# Reading the interface between a minibinder and a FeoC-like regulator

The target is a FeoC-like transcriptional regulator from Alistipes. Its binding site is mostly helical, a hydrophobic surface with charged residues at the margins.

Target sequence: MTRHDELLAEAVLREVRGLTTRQAVLRLFELGLVSRRGCEQCAIRDEIGRLEKEGMSRCEAFEVTAGKLCCSYEKVRNAFYNTYKH

The starting design, an 88-residue minibinder: NNSSSAAAGGQLTKKMRQDRAVIELLLDLLEEAIKESDSPEKEEGRREVKRFRRQVKRLKKGGTEEAWQNLLSRTALALVNFIAAISN

The two are predicted to dock like this:
Amino acid sequence: MTRHDELLAEAVLREVRGLTTRQAVLRLFELGLVSRRGCEQCAIRDEIGRLEKEGMSRCEAFEVTAGKLCCSYEKVRNAFYNTYKH
Amino acid sequence: NNSSSAAAGGQLTKKMRQDRAVIELLLDLLEEAIKESDSPEKEEGRREVKRFRRQVKRLKKGGTEEAWQNLLSRTALALVNFIAAISN
């Protein structure tokens, strides 16, 4: 780790100093250092993967996941396919 | 300007270095939470941290910005889920 990287890590740590772990995660979301959309996409992909592993078709898994996460089928579908970009 | 295809570990973009710093922070927080817990999830948590740290090593050798962002998101979710599991 370079000296620059050490100073950057220290700056991030100062933003969460004195907070509980839950508060620190929320602060990182507020600062944009952790993406809310990125975390949502990962949660969607994980649920789809679990359902497909249990034998569910992809389209059915999208519907079930959409219901579980209280969002549209289109949002689930778009989140799933955006994580496969190369 | 091949930031998305940067391969060498010493040639991370500024954004990738920031993402790495946040990932390392999240992993340190997760390790601390695991250490303080008496949860039956403790051993699985340790294996998960080890897997995440290996992924960091792989991305340093040639990860894209998208791969770094994905790892950051997965690490944050793992921490939140672990905290939720031990809070009850």
């Amino acid at each position: 780790m370079t000296r620059h990287d050490e100073l950057l890590a220290e700056a991030v740590l100062r933003e969460v100093r004195g907070l509980t772990t839950r508060q620190a995660v929320l602060r990182l979301f507020e600062l944009g250092l952790v993406s809310r959309r990125g975390c949502e996409q990962c949660a969607i992909r994980d649920e789809i993967g679990r359902l497909e592993k249990e034998g569910m078709s992809r389209c059915e898994a999208f519907e079930v996941t959409a219901g579980k996460l209280c969002c549209s089928y289109e949002k689930v579908r778009n989140a799933f396919y955006n994580t496969y970009k190369h | 300007n091949n930031s998305s295809s940067a391969a060498a570990g010493g040639q991370l973009t500024k954004k990738m270095r920031q993402d790495r710093a946040v990932i390392e922070l999240l992993l340190d927080l997760l390790e601390e939470a695991i250490k303080e817990s008496d949860s039956p999830e403790k051993e699985e948590g340790r294996r998960e941290v080890k897997r995440f740290r290996r992924q960091v090593k792989r991305l340093k050798k040639g990860g894209t910005e998208e791969a770094w962002q994905n790892l950051l998101s997965r690490t944050a979710l793992a921490l939140v889920n672990f905290i939720a599991a031990i809070s009850n």

The binder's helix 1 meets target residues including Leu13, Leu28 and Leu33, while helix 3 reaches from the target's Thr21 and Val25 to its Cys39, Cys42 and Asp46. All structures and outcomes here are computed predictions, and none has been measured.

## 1. R74W

R74W is inferior to the starting design by the score. The binder's Arg74 rests against target Cys42 and forms a salt bridge with target Asp46. Tryptophan cannot supply that charge, which may explain why the mutant has no reliably predicted placement.

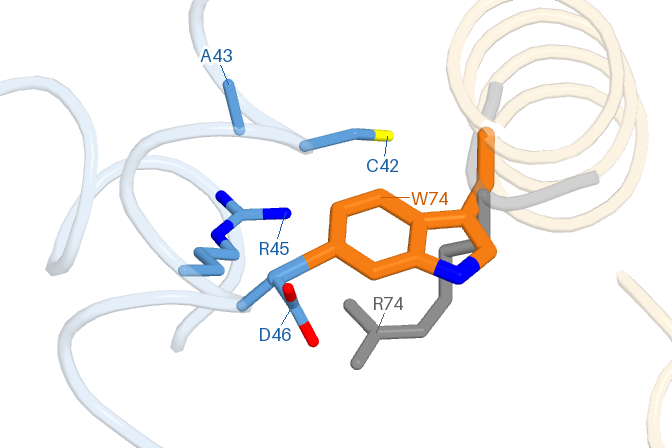
R74W beside target Cys42, Ala43, Arg45 and Asp46, with the old side chain gray, the new one orange and target residues blue. These views use one predicted model apiece and draw its polar contacts as dashes; only those that persist from model to model count as bonds in the text.

## 2. S73H and R74K

The mutant combining S73H with R74K also scores as inferior. The binder's Ser73 originally touches target Cys39, and the new arrangement is uncertain. Lysine keeps the charge at position 74 but may reach target Asp46 less well, although either substitution could be responsible.

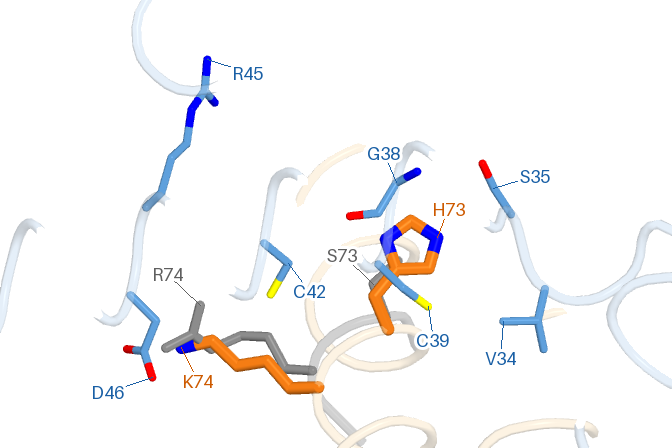
S73H and R74K near target Gly38, Cys39, Cys42 and Asp46.

## 3. R20F and I83V

Together, R20F and I83V leave the score about level, so the starting design stays. In helix 1, Phe20 lies against target Met1, which arginine only grazed. In helix 3, the smaller Val83 keeps isoleucine's contact with target Thr21. The added hydrophobic contact brings no net benefit in this pairing.

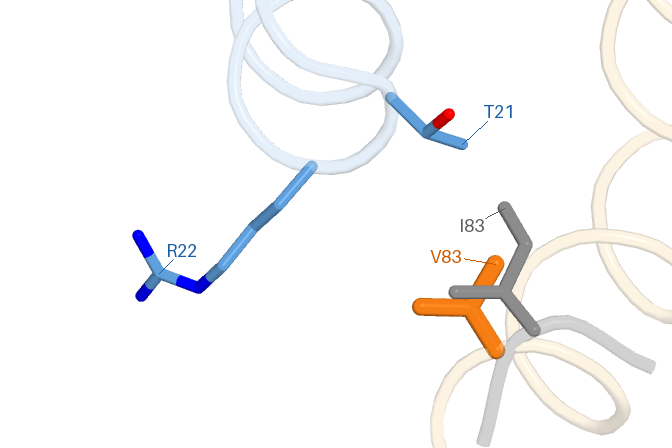
I83V beside target Thr21 and Arg22.

## 4. A76I

By the score, A76I is far inferior. The binder's Ala76 lightly touches target Val34 and Cys39, and with isoleucine the complex cannot be modelled confidently. A light contact need not mean spare room: the branched side chain probably crowds a spot where helix 3 approaches closely.

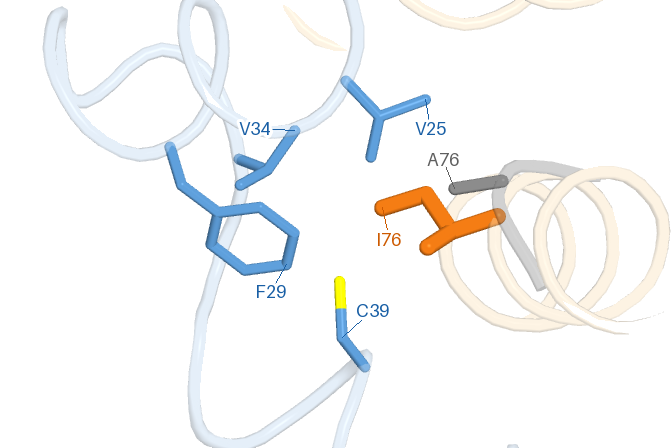
A76I among target Val25, Phe29, Val34 and Cys39.

## 5. R74Y

R74Y yields a far inferior score. Arginine's contacts with target Cys42 and Asp46 give way to an uncertain binding mode. Tyrosine can donate a hydrogen bond, but its neutral, rigid ring seems a poor replacement for a flexible cation beside an aspartate.

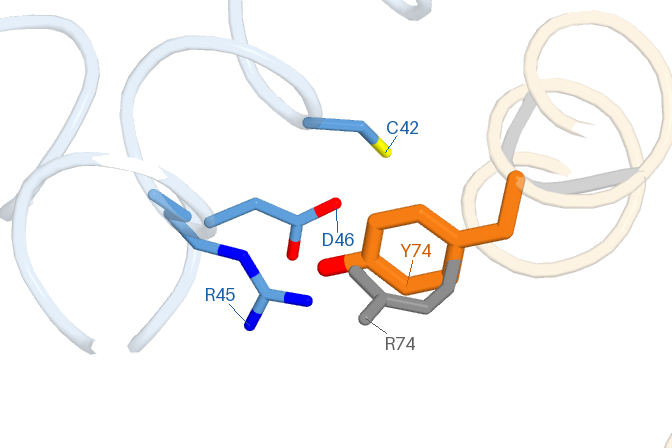
R74Y, overlaid on the earlier design's pose, with target Cys42, Arg45 and Asp46.

## 6. Q18L and L25V

The mutant carrying Q18L and L25V is far superior by the score and becomes the best design so far. In helix 1, Leu18 keeps glutamine's contact with target Leu33 and adds target Leu8. Val25 sits against target Val12 and Leu13, whereas leucine met Leu13, Val16 and Leu28.

Replacing a polar amide plausibly suits this greasy patch, and a shorter side chain may let the helix settle better. Neither substitution is tested alone, so the credit belongs to the pair.

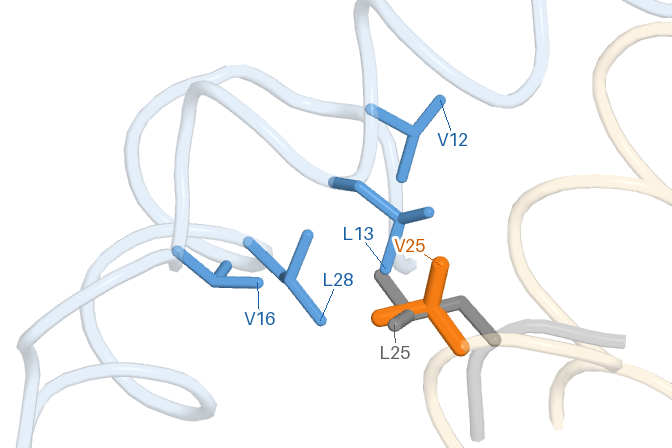
L25V among target Val12, Leu13, Val16 and Leu28.

## 7. R74F

On this new background, R74F scores as far inferior. Phenylalanine could in principle cover target Cys42 as arginine does, but it offers target Asp46 no polar partner. As with the other aromatics here, no dependable complex emerges.

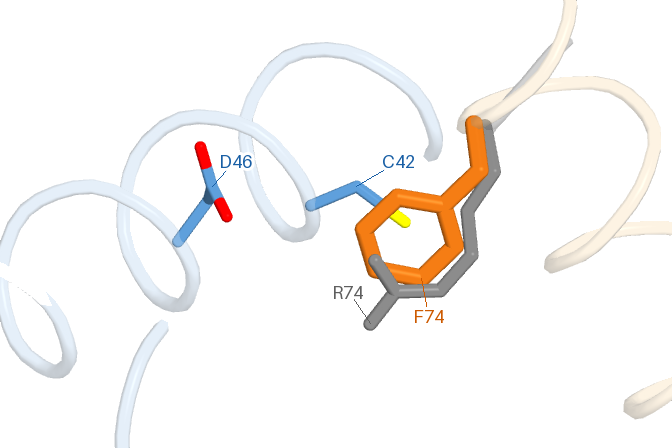
R74F beside target Cys42 and Asp46.

## 8. A33Y and L79F

Pairing A33Y with L79F is far inferior by the score. The binder's Ala33 has no steady target contact, and tyrosine there only brushes target Thr21. In helix 3, Phe79 meets target Thr21 and Val25, just as leucine does. The contacts do not explain the drop, though added bulk near target Thr21 is a possibility.

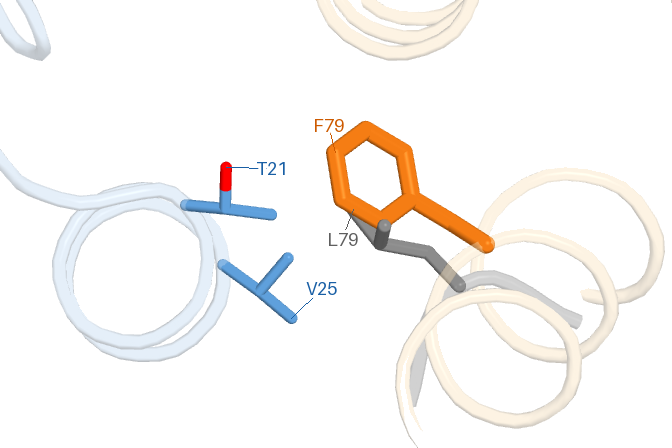
L79F beside target Thr21 and Val25.

## 9. E66Q and S73M

With E66Q and S73M, the score is again far inferior. Beforehand, the binder's Glu66 only skims target Thr83, while its Ser73 nestles against target Gly38 and Cys39. The mutant's placement is unresolved. Methionine may fit that close approach poorly, but the lost charge at position 66 could also matter.

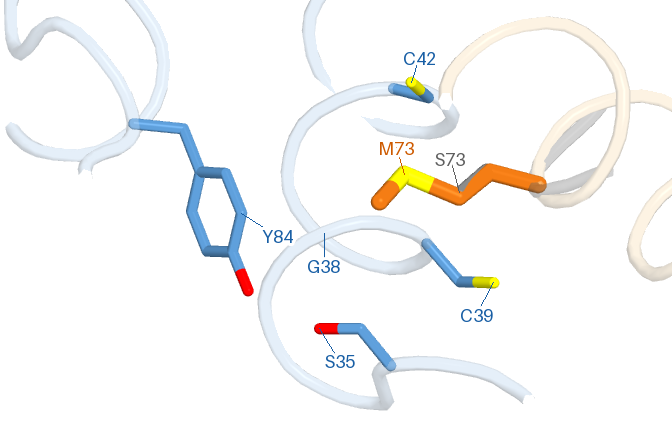
S73M near target Ser35, Gly38, Cys39, Cys42 and Tyr84.

## 10. S73H and S87E

S73H plus S87E scores on a par with the best design so far and is not carried forward. The binder's His73 retains serine's contacts with target Gly38 and Cys39 and adds Cys42, so a larger residue can fit here. Its Glu87 makes glancing contact with target Arg22, where serine had no steady partner.

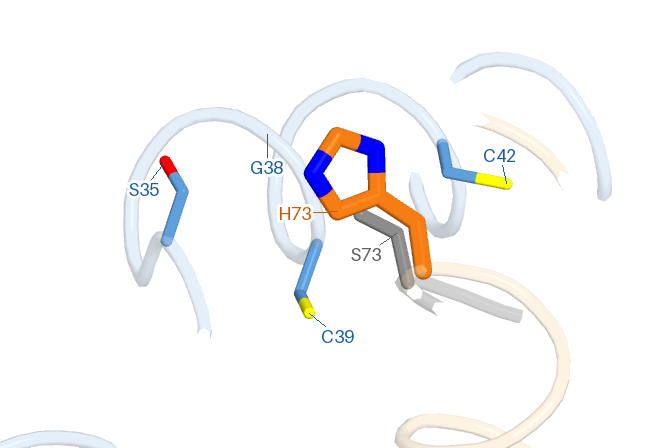
S73H near target Ser35, Gly38, Cys39 and Cys42.

## 11. L26W

The L26W mutant is far inferior by the score. Leu26 in helix 1 leans on target Leu28, and with tryptophan the binder is no longer placed with confidence. Both side chains are hydrophobic, so size and shape are the likelier problem.

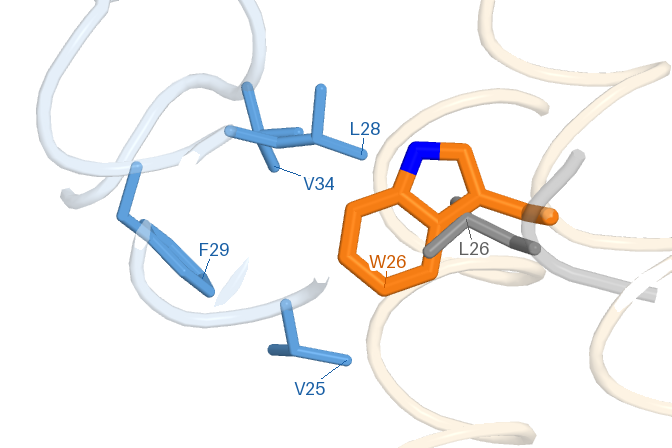
L26W among target Val25, Leu28, Phe29 and Val34.

## 12. V80I

V80I is superior by the score and joins the best design so far. Valine at this helix 3 position scarcely reaches target Val25, whereas isoleucine presses against both Val25 and Phe29 of the target. One extra carbon appears to fill a hydrophobic gap while preserving the branched shape.

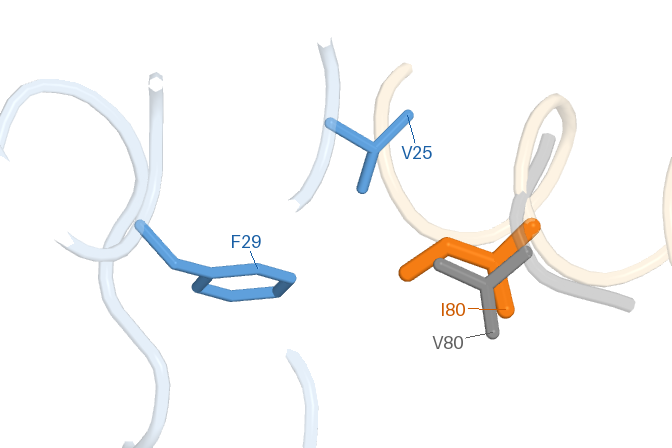
V80I beside target Val25 and Phe29.

## 13. V22K

The score rates V22K far inferior. The binder's Val22 is tucked against target Val12 and Leu33, and the lysine mutant finds no convincing position. Burying a long, charged side chain among nonpolar neighbors is probably costly, because nothing there replaces its lost water.

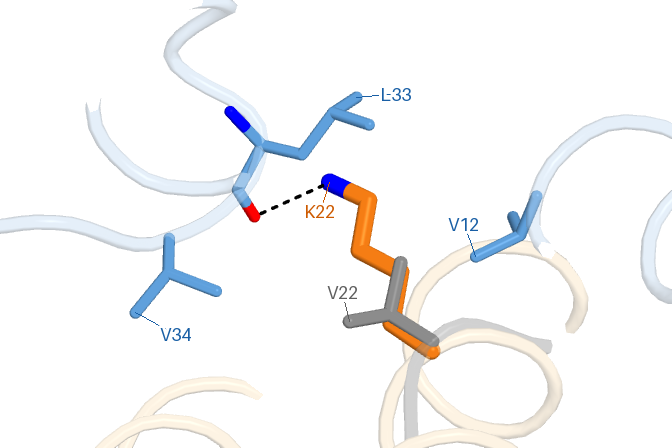
V22K near target Val12, Leu33 and Val34.

## 14. L79Q and S87Y

L79Q with S87Y is far inferior by the score. The binder's Gln79 still meets target Thr21 and Val25, but puts a polar amide where leucine was. Its Tyr87 loses the hydrogen bond that serine makes to target Arg22 in the best design so far. Binder Leu29 and Ile80 also part from target Ala24 and Phe29, respectively, suggesting a wider shift.

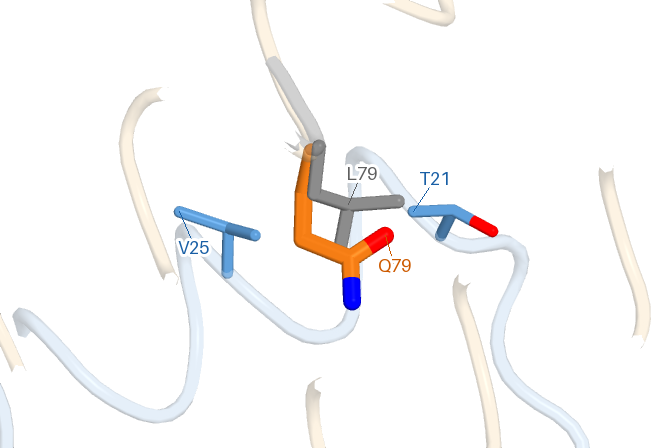
L79Q beside target Thr21 and Val25.

## 15. L26D and L77M

Combining L26D and L77M gives a far inferior score. The binder's Leu26 normally contacts target Leu28, and its Leu77 covers target Cys42 and Ala43. The mutant's contacts cannot be assigned reliably. Aspartate against a leucine is a likely liability, but methionine's share is unknown.

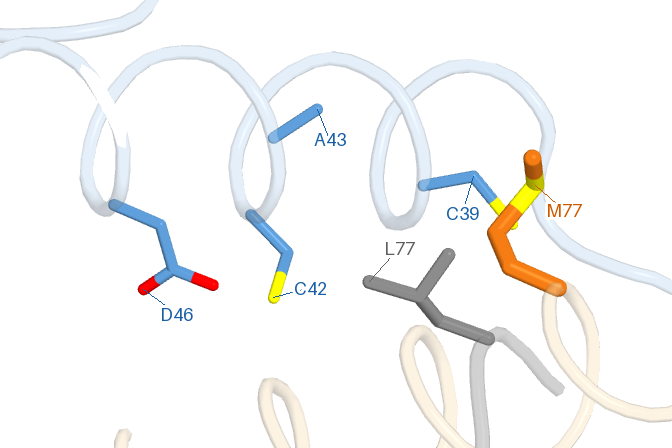
L77M near target Cys39, Cys42, Ala43 and Asp46.

## 16. R74L and I83V

By the score, the mutant with R74L and I83V is far inferior. The binder's Leu74 still touches target Cys42 but loses the salt bridge to Asp46, while its Val83 keeps target Thr21 and releases Arg22. Elsewhere, binder Arg20 gains contact with target Met1, but binder Leu29 and Ile80 lose target Ala24 and Phe29. The result fits a need for arginine at position 74, although valine may contribute.

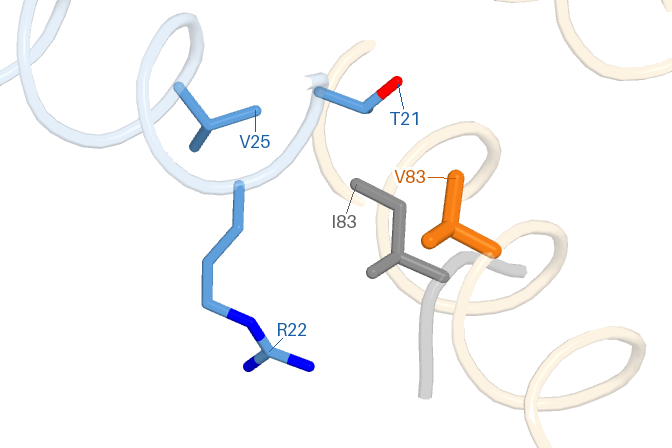
I83V beside target Thr21, Arg22 and Val25.

## 17. V22T

V22T scores about the same as the best design so far, which keeps its valine. Firm contacts with target Val12 and Leu33 become light ones with target Val12, Leu28, Leu33 and Val34. Threonine is uncharged and nearly valine's shape, which may be why it is tolerated where lysine is not.

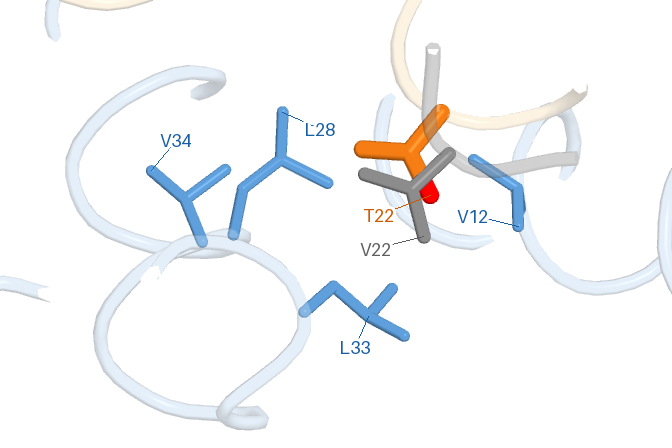
V22T among target Val12, Leu28, Leu33 and Val34.

## 18. V22Y and I83N

V22Y together with I83N is far inferior by the score, and no trustworthy arrangement is predicted. Tyrosine may overfill valine's space beside target Val12 and Leu33, while asparagine removes the hydrophobic surface that isoleucine lays against target Thr21 and Arg22. The two effects cannot be separated.

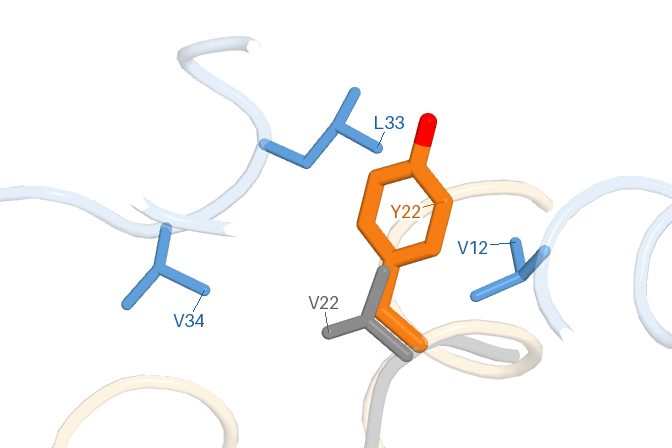
V22Y near target Val12, Leu33 and Val34.

## 19. N81R and S87E

The mutant with N81R and S87E is superior by the score, and both substitutions are kept. The binder's Asn81 has no steady target contact, but arginine there forms a salt bridge with target Asp46, alongside binder Arg74. At position 87, glutamate turns serine's hydrogen bond to target Arg22 into a salt bridge.

Complementary charges plausibly account for the gain. S87E also appeared in a mutant that scored level, but with another partner and background, so neither substitution is isolated.

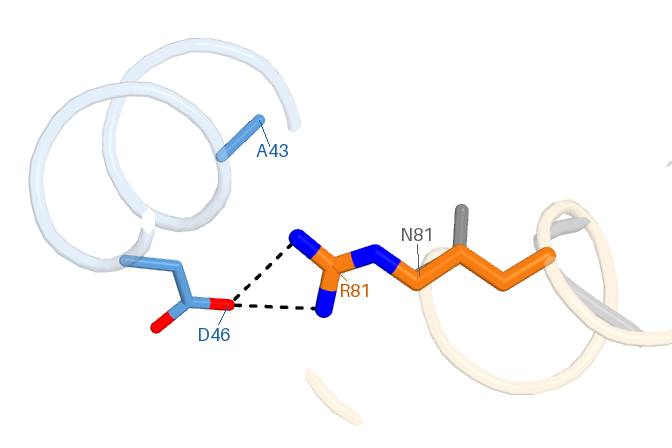
N81R beside target Ala43 and Asp46.

## What this target wants from a binder

The best design overall is mutant 19, which carries Q18L, L25V, V80I, N81R and S87E. It is far superior to the start by the score, and its interface is predicted with confidence.

Final sequence: NNSSSAAAGGQLTKKMRLDRAVIEVLLDLLEEAIKESDSPEKEEGRREVKRFRRQVKRLKKGGTEEAWQNLLSRTALALIRFIAAIEN

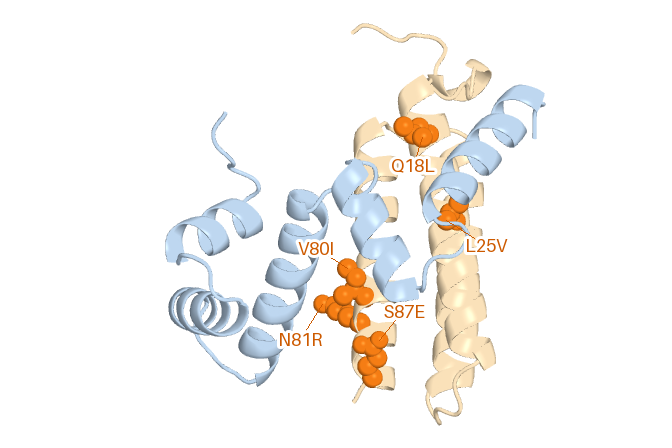
The whole final complex, with the target pale blue, the binder pale orange and side chains that differ from the start as orange spheres.

On helix 1, the predictions favor modest aliphatic side chains: leucine at 18 and 26 and valine at 22 and 25, facing the target's Val12, Leu13, Leu28 and Leu33. Threonine is tolerated at 22. On helix 3, they favor a small Ala76 and an Ile80 that reaches target Val25 and Phe29, with binder Leu77, Leu79 and Ile83 retained around them.

Around this core, the favored design matches the target's charges, with Arg74 and Arg81 facing target Asp46 and Glu87 facing target Arg22. The predictions argue against replacing the binder's Arg74, putting charge into the hydrophobic patch, or adding bulk at positions 26 and 76. Paired substitutions also suggest, less directly, avoiding aromatics at 22 and 79 and polar amides at 79 and 83.